Antibody Fv variants against a Thalassospira tail protein

Target, a tail protein from Thalassospira (possibly one domain of it): MALKSPLPYGTDKTLDKITVRRPLSGDLRGVKLTQLAELDTNVLFILLPRITMPAINESHVQQLDARDALAIMQEISVNFFTE

Starting Fv, numbered sequentially along each chain: VH: QVQLQQSDAELVKPGASVKISCKASGYTFTDRPMHWVKQKPEQGLEWIGYILAEEGFTKYNEKFKGKATLTADKSSSTAYMQLNSLTSEDSAVYFCKMVRPRYWGQGTTLTVSS VL: DIVMTQSQKFMSTSLGNRVSVTCKASQNVNKYLAWFQQKPGQSPKTLIYSASTRHSGVPDRFTGSGSGTDFTLTINNVQSEDLAEYFCQQGIKLPLTFGGGTKLEIK

All structures and outcomes here come from computer models and have not been checked by experiment.

The first variant replaces G with K at VL position 91, in CDR-L3, where the glycine backbone hydrogen-bonds to target T82. With this replacement, binding is predicted to be better, and the variant becomes the current lead. The lysine keeps that bond, adds one to the backbone of T82 and lies against target T82 and E83. Nearby contacts shift, with VH Y50 taking over from VH L52 on target F81. The likely benefit is that a side chain now fills space that glycine leaves empty.

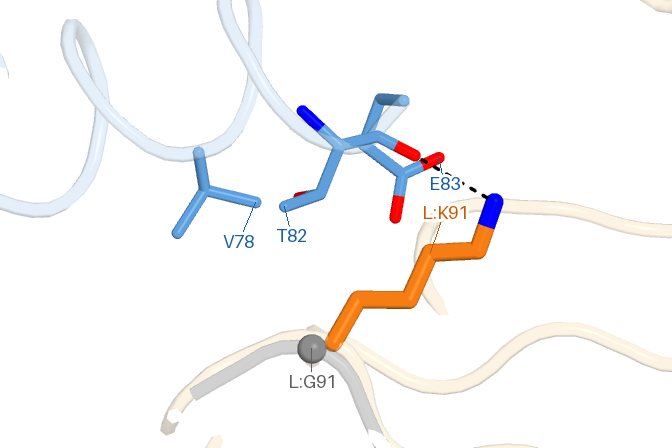
G to K at VL position 91 beside target V78, T82 and E83, with the old residue in gray, the new one in orange and the target in blue. Only one of the repeated predictions is pictured each time, with dashes for its possible hydrogen bonds; some don't hold up in repeat predictions, and the text doesn't count them.

In CDR-H2, L to V at VH position 52 shortens a side chain that rests on target L33. The predicted verdict is that this stabilizes binding, so it is carried forward. Valine still reaches target L33, and VH F57 now meets that residue too. A compact side chain may let the loop settle more closely on this hydrophobic patch.

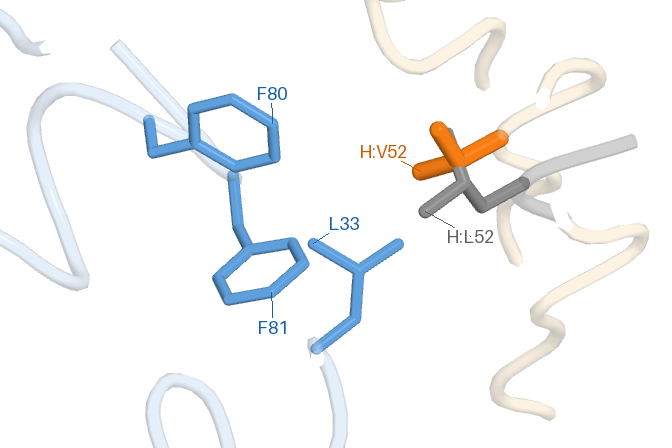
L to V at VH position 52, with target L33, F80 and F81.

Y to I at VH position 50 removes an aromatic ring that sits against target F81. In the model, this essentially leaves binding as it was, and the current lead stays. Isoleucine also contacts F81, which suggests that a nonpolar side chain serves here without a ring or a hydroxyl.

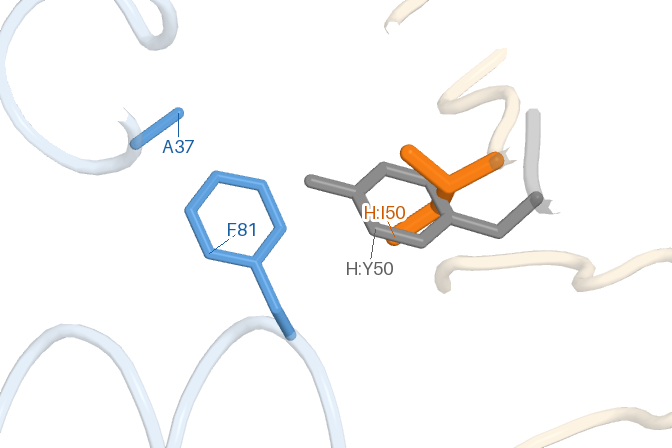
Y to I at VH position 50, with target A37 and F81.

The next replacement is I to L at VL position 92, where isoleucine leans on target Q74. Predicted affinity stays level with the current lead, which is retained. Leucine makes the same contact, so the branching of the side chain seems to matter little.

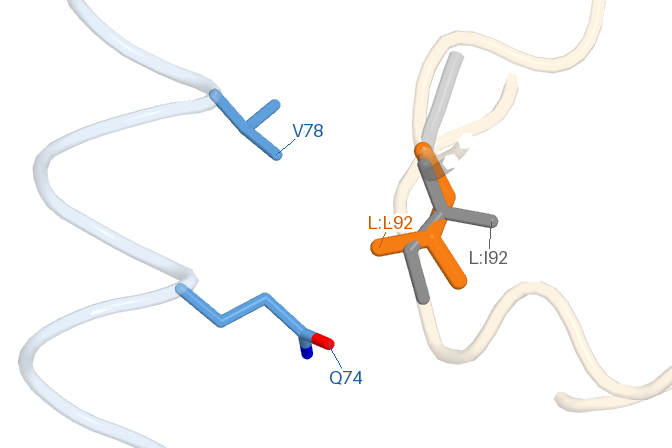
I to L at VL position 92, with target Q74 and V78.

D to E at VH position 31 lengthens a CDR-H1 residue that only grazes target S25 and F80. It appears inconsequential for predicted binding and is not kept. Glutamate reaches S25 and hydrogen-bonds to it, but a polar bond at the edge of a site may gain little over bonding to water.

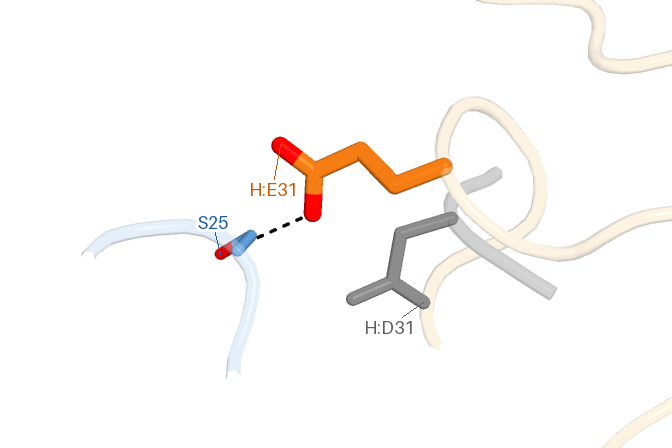
D to E at VH position 31, with target S25.

S to F at VL position 50 replaces a serine that hydrogen-bonds to target E83 through both backbone and side chain. The variant is worth a look because so large a change in chemistry does not move predicted binding, and the lead is unchanged. The ring lies against target N79 and E83, while the serine's bonds disappear, as does the one from VL Y32 to target E75. New packing plausibly offsets the lost polar contacts.

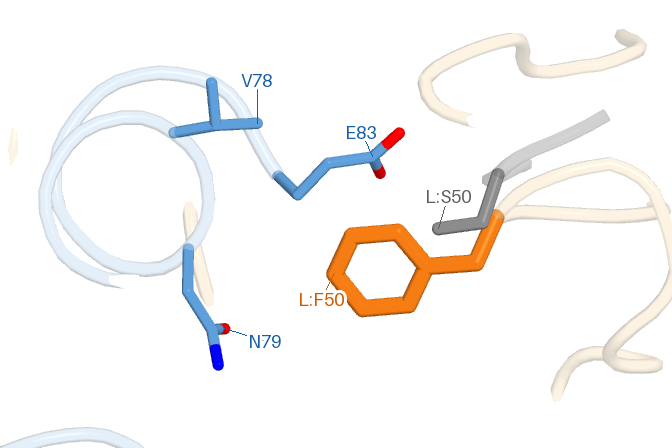
S to F at VL position 50, with target V78, N79 and E83.

Y to V at VL position 32 changes a CDR-L1 tyrosine that covers target Q74 and V78 and hydrogen-bonds to target E75. If it is made, binding is expected to be poorer, so the tyrosine stays. Valine touches V78 and E83 but reaches neither Q74 nor E75, and the salt bridge from VL K31 to E75 goes too. The large ring probably spans this face of the helix and helps position its neighbor.

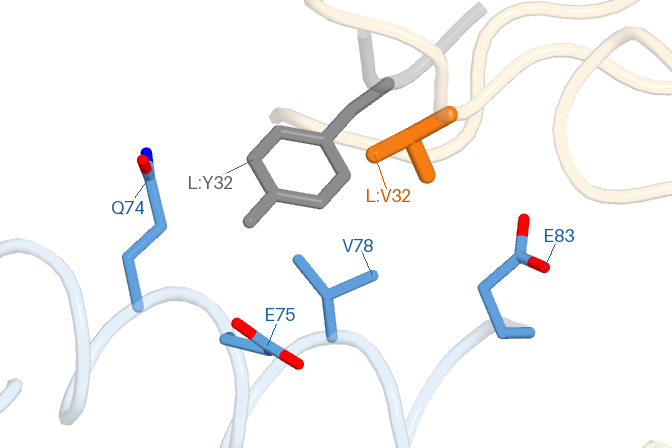
Y to V at VL position 32, with target Q74, E75, V78 and E83.

L to R at VL position 96 puts a charge in place of a leucine that contacts target T82. The model rates it as destabilizing for binding, and it is dropped. Arginine still meets T82, but VH H35 loses touch with that residue and VL S50 gives up its bonds to target E83. New contacts from VH R100 and R102 do not make up for this. A long, charged side chain probably fits badly in the close quarters around T82.

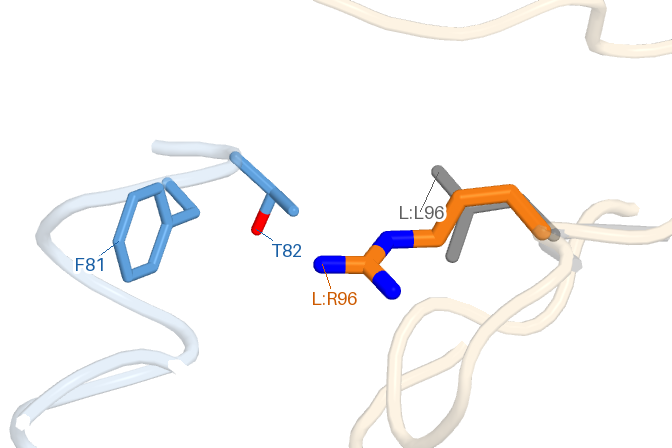
L to R at VL position 96, with target F81 and T82.

V to M at VH position 52 lengthens the residue that sits on target L33. Its predicted effect is to reduce binding, so the lead keeps valine. Methionine holds on to L33 and also reaches target F80, so lost contacts do not explain the result. Since valine is also favored over leucine, the position seems to prefer a short, less flexible side chain.

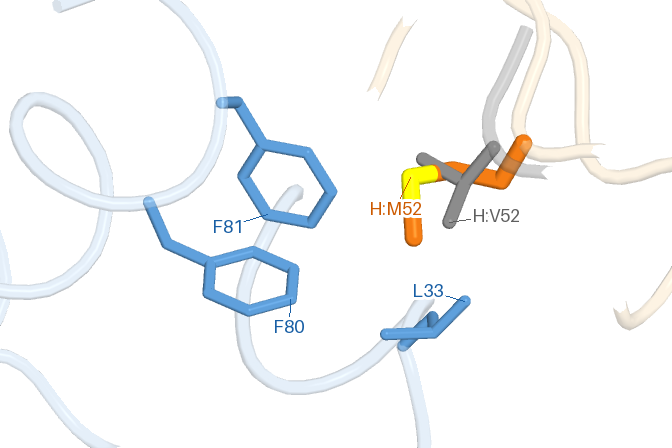
V to M at VH position 52, with target L33, F80 and F81.

In CDR-H3, R to K at VH position 102 exchanges an arginine that hydrogen-bonds to the backbone of target E83. Computed affinity holds level, and the current lead stands. Lysine keeps the bond and adds a salt bridge to E83, while VL S50 loses its bonds to that residue. Either long, basic side chain seems to suit this acidic end of the target.

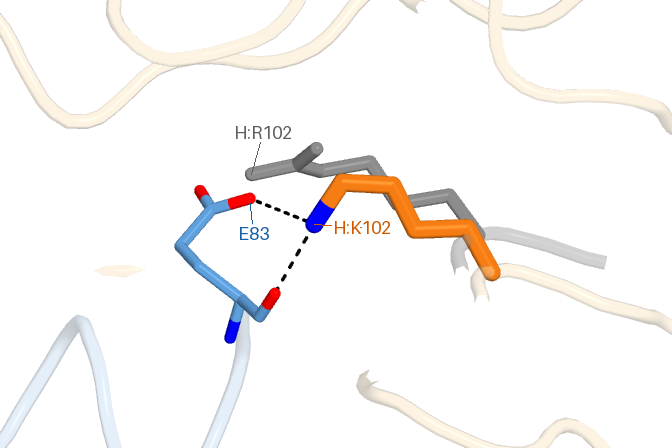
R to K at VH position 102, with target E83.

R to N at VH position 32 changes a CDR-H1 arginine that has no consistent contact with the target. The replacement appears beneficial to predicted binding, and this variant becomes the current lead. Asparagine only brushes target R22, while VH R100 gains a hydrogen bond to the backbone of target E83. Direct contact explains little here. Removing a positive charge near target R22 may ease repulsion or let CDR-H3 sit better.

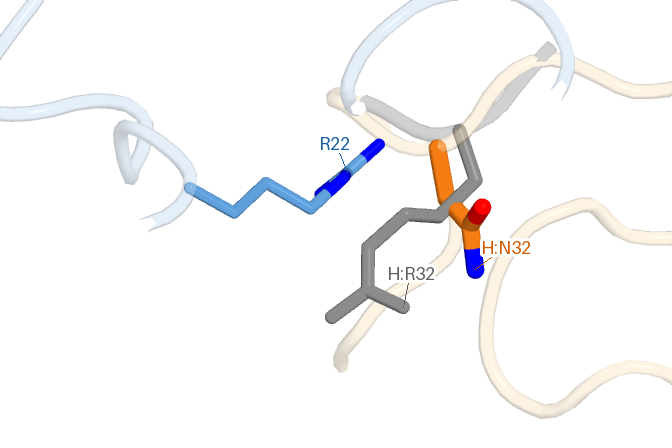
R to N at VH position 32, with target R22.

K to S at VL position 91 shortens the lysine that hydrogen-bonds to target T82 and lies against T82 and E83. It is informative because predicted binding hardly moves, and the lysine is retained. Serine touches both residues, keeps the bond from its backbone to T82 and adds a hydrogen bond to E83. The earlier gain over glycine therefore probably comes from having a polar side chain against these residues, with no need for a positive charge.

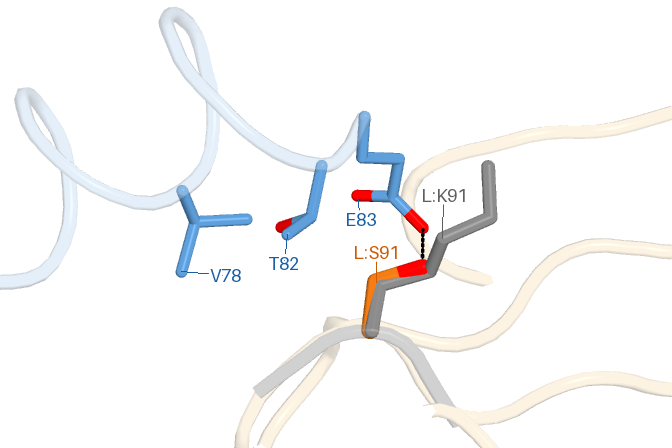
K to S at VL position 91, with target V78, T82 and E83.

Another variant has R to H at VH position 102, replacing the arginine bonded to the backbone of target E83. The model expects poorer binding, and the variant is set aside. Histidine rests against E83 without a hydrogen bond, and VH R100 loses its own bond to that backbone. Shorter and mostly uncharged, histidine probably lacks the reach and charge that arginine and lysine share.

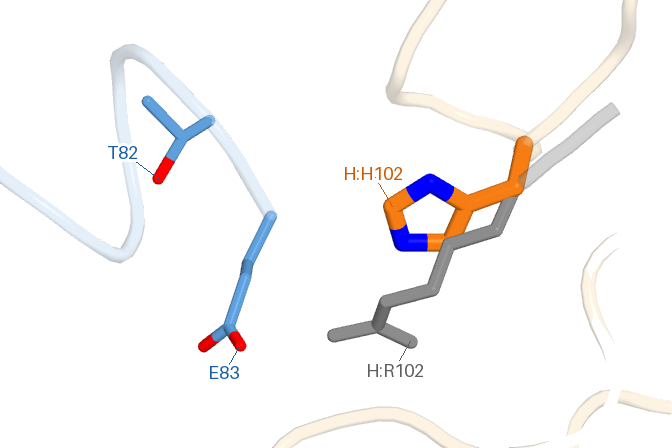
R to H at VH position 102, with target T82 and E83.

S to P at VL position 50 alters a residue whose backbone hydrogen-bonds to target E83 in the current lead. The predicted verdict is destabilizing, so serine remains. Proline has no amide hydrogen to donate and makes no lasting target contact. VH R100 and R102 lose their bonds to the E83 backbone, although VH K97 gains one and R102 forms a salt bridge. Phenylalanine also gives up the serine's bond, but proline offers no packing in return and may distort the loop.

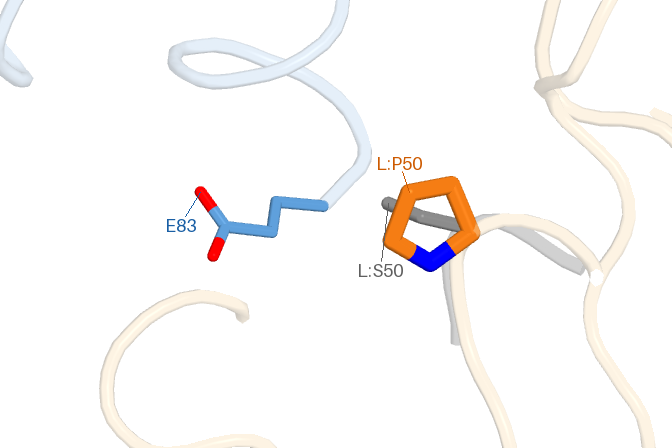
S to P at VL position 50, with target E83.

I to L at VL position 92 is tried again, now alongside VH N32, with the isoleucine still against target Q74. Once more it leaves modelled binding as it was and is not adopted. Leucine preserves the contact, so the two isomers look interchangeable in both backgrounds.

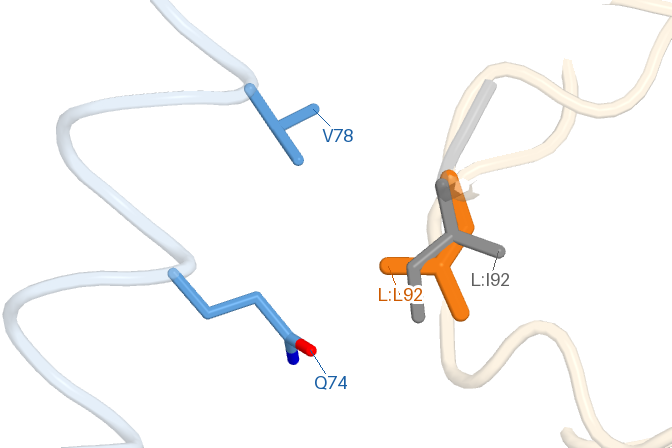
I to L at VL position 92 in the VH N32 background, with target Q74 and V78.

L to V at VL position 33 trims a residue that has only a glancing contact with target E83. Predicted affinity stays level, and the lead keeps leucine. Valine has no regular contact with the target, which suggests that this side chain contributes little to the interface.

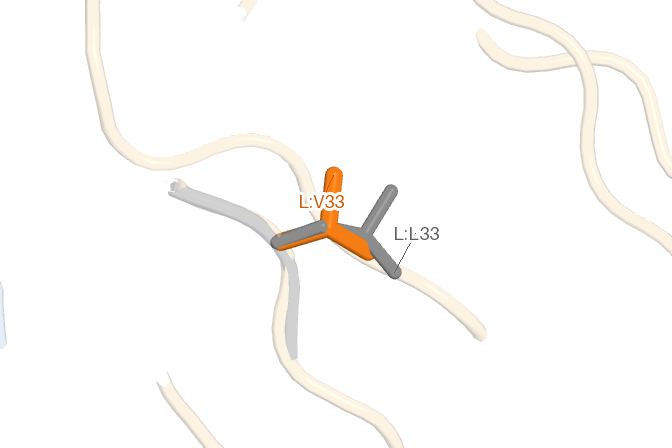
L to V at VL position 33, with no target residue near enough to be drawn.

N to Y at VL position 30 enlarges a residue that just skims target Q74. It appears to make no difference to predicted binding and is not carried forward. Tyrosine also only skims Q74, though VL Y32 picks up packing against target E75. The extra bulk probably stays mostly in solvent.

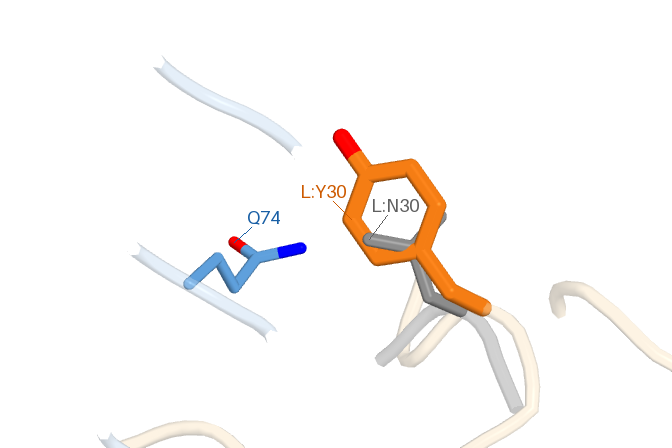
N to Y at VL position 30, with target Q74.

F to I at VH position 57 replaces a CDR-H2 ring that contacts target L33, T34, A37 and F81. The variant is notable for impairing predicted binding, so the lead keeps phenylalanine. Isoleucine retains only L33, and VH V52 loses its contact with that residue. VH E54 and E55 gain contacts nearby, but these apparently cannot replace a broad ring that bridges separate stretches of the target.

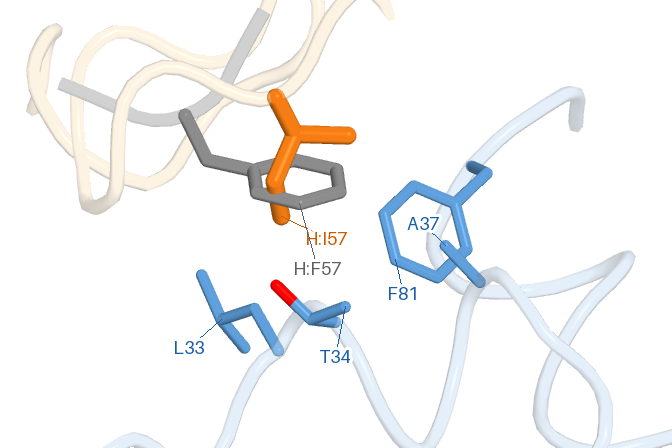
F to I at VH position 57, with target L33, T34, A37 and F81.

The best design overall carries G to K at VL position 91, L to V at VH position 52 and R to N at VH position 32. It is predicted to bind far better than the starting design, with moderate confidence in the modelled interface.

Final Fv: VH: QVQLQQSDAELVKPGASVKISCKASGYTFTDNPMHWVKQKPEQGLEWIGYIVAEEGFTKYNEKFKGKATLTADKSSSTAYMQLNSLTSEDSAVYFCKMVRPRYWGQGTTLTVSS VL: DIVMTQSQKFMSTSLGNRVSVTCKASQNVNKYLAWFQQKPGQSPKTLIYSASTRHSGVPDRFTGSGSGTDFTLTINNVQSEDLAEYFCQQKIKLPLTFGGGTKLEIK

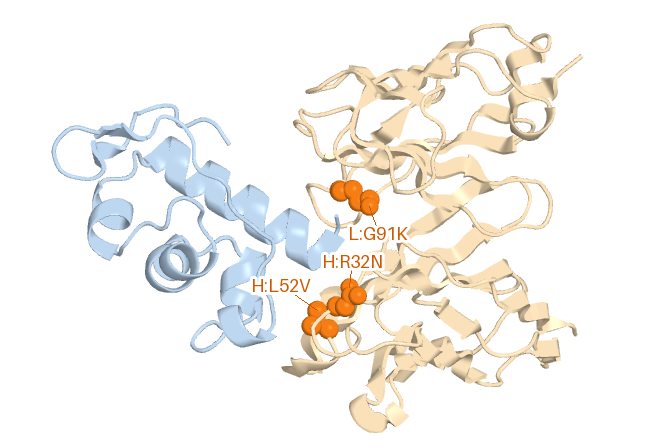
The whole final complex, with the target in pale blue, the binder in pale orange and the side chains that differ from the start as orange spheres.

The predictions favor a binder that covers the hydrophobic patch around target L33, A37 and F81 and surrounds T82 and E83 at the end of the target sequence. On the patch, they favor an aromatic ring at VH 57, a compact valine at VH 52 and either tyrosine or isoleucine at VH 50. Around T82 and E83, they favor lysine or serine over glycine at VL 91, leucine at VL 96 and arginine or lysine at VH 102. On the helix bearing target Q74, E75 and V78, they favor tyrosine at VL 32, beside the salt bridge from VL K31. Near target R22, neutral asparagine is preferred to arginine at VH 32.

The models disfavor replacing the rings at VH 57 and VL 32 with smaller aliphatic residues, as well as longer side chains at VH 52, arginine at VL 96, histidine at VH 102 and proline at VL 50. The replacements tried at VH 31 and at VL 30, 33 and 92 make little predicted difference, and an added contact is not enough on its own to expect tighter binding.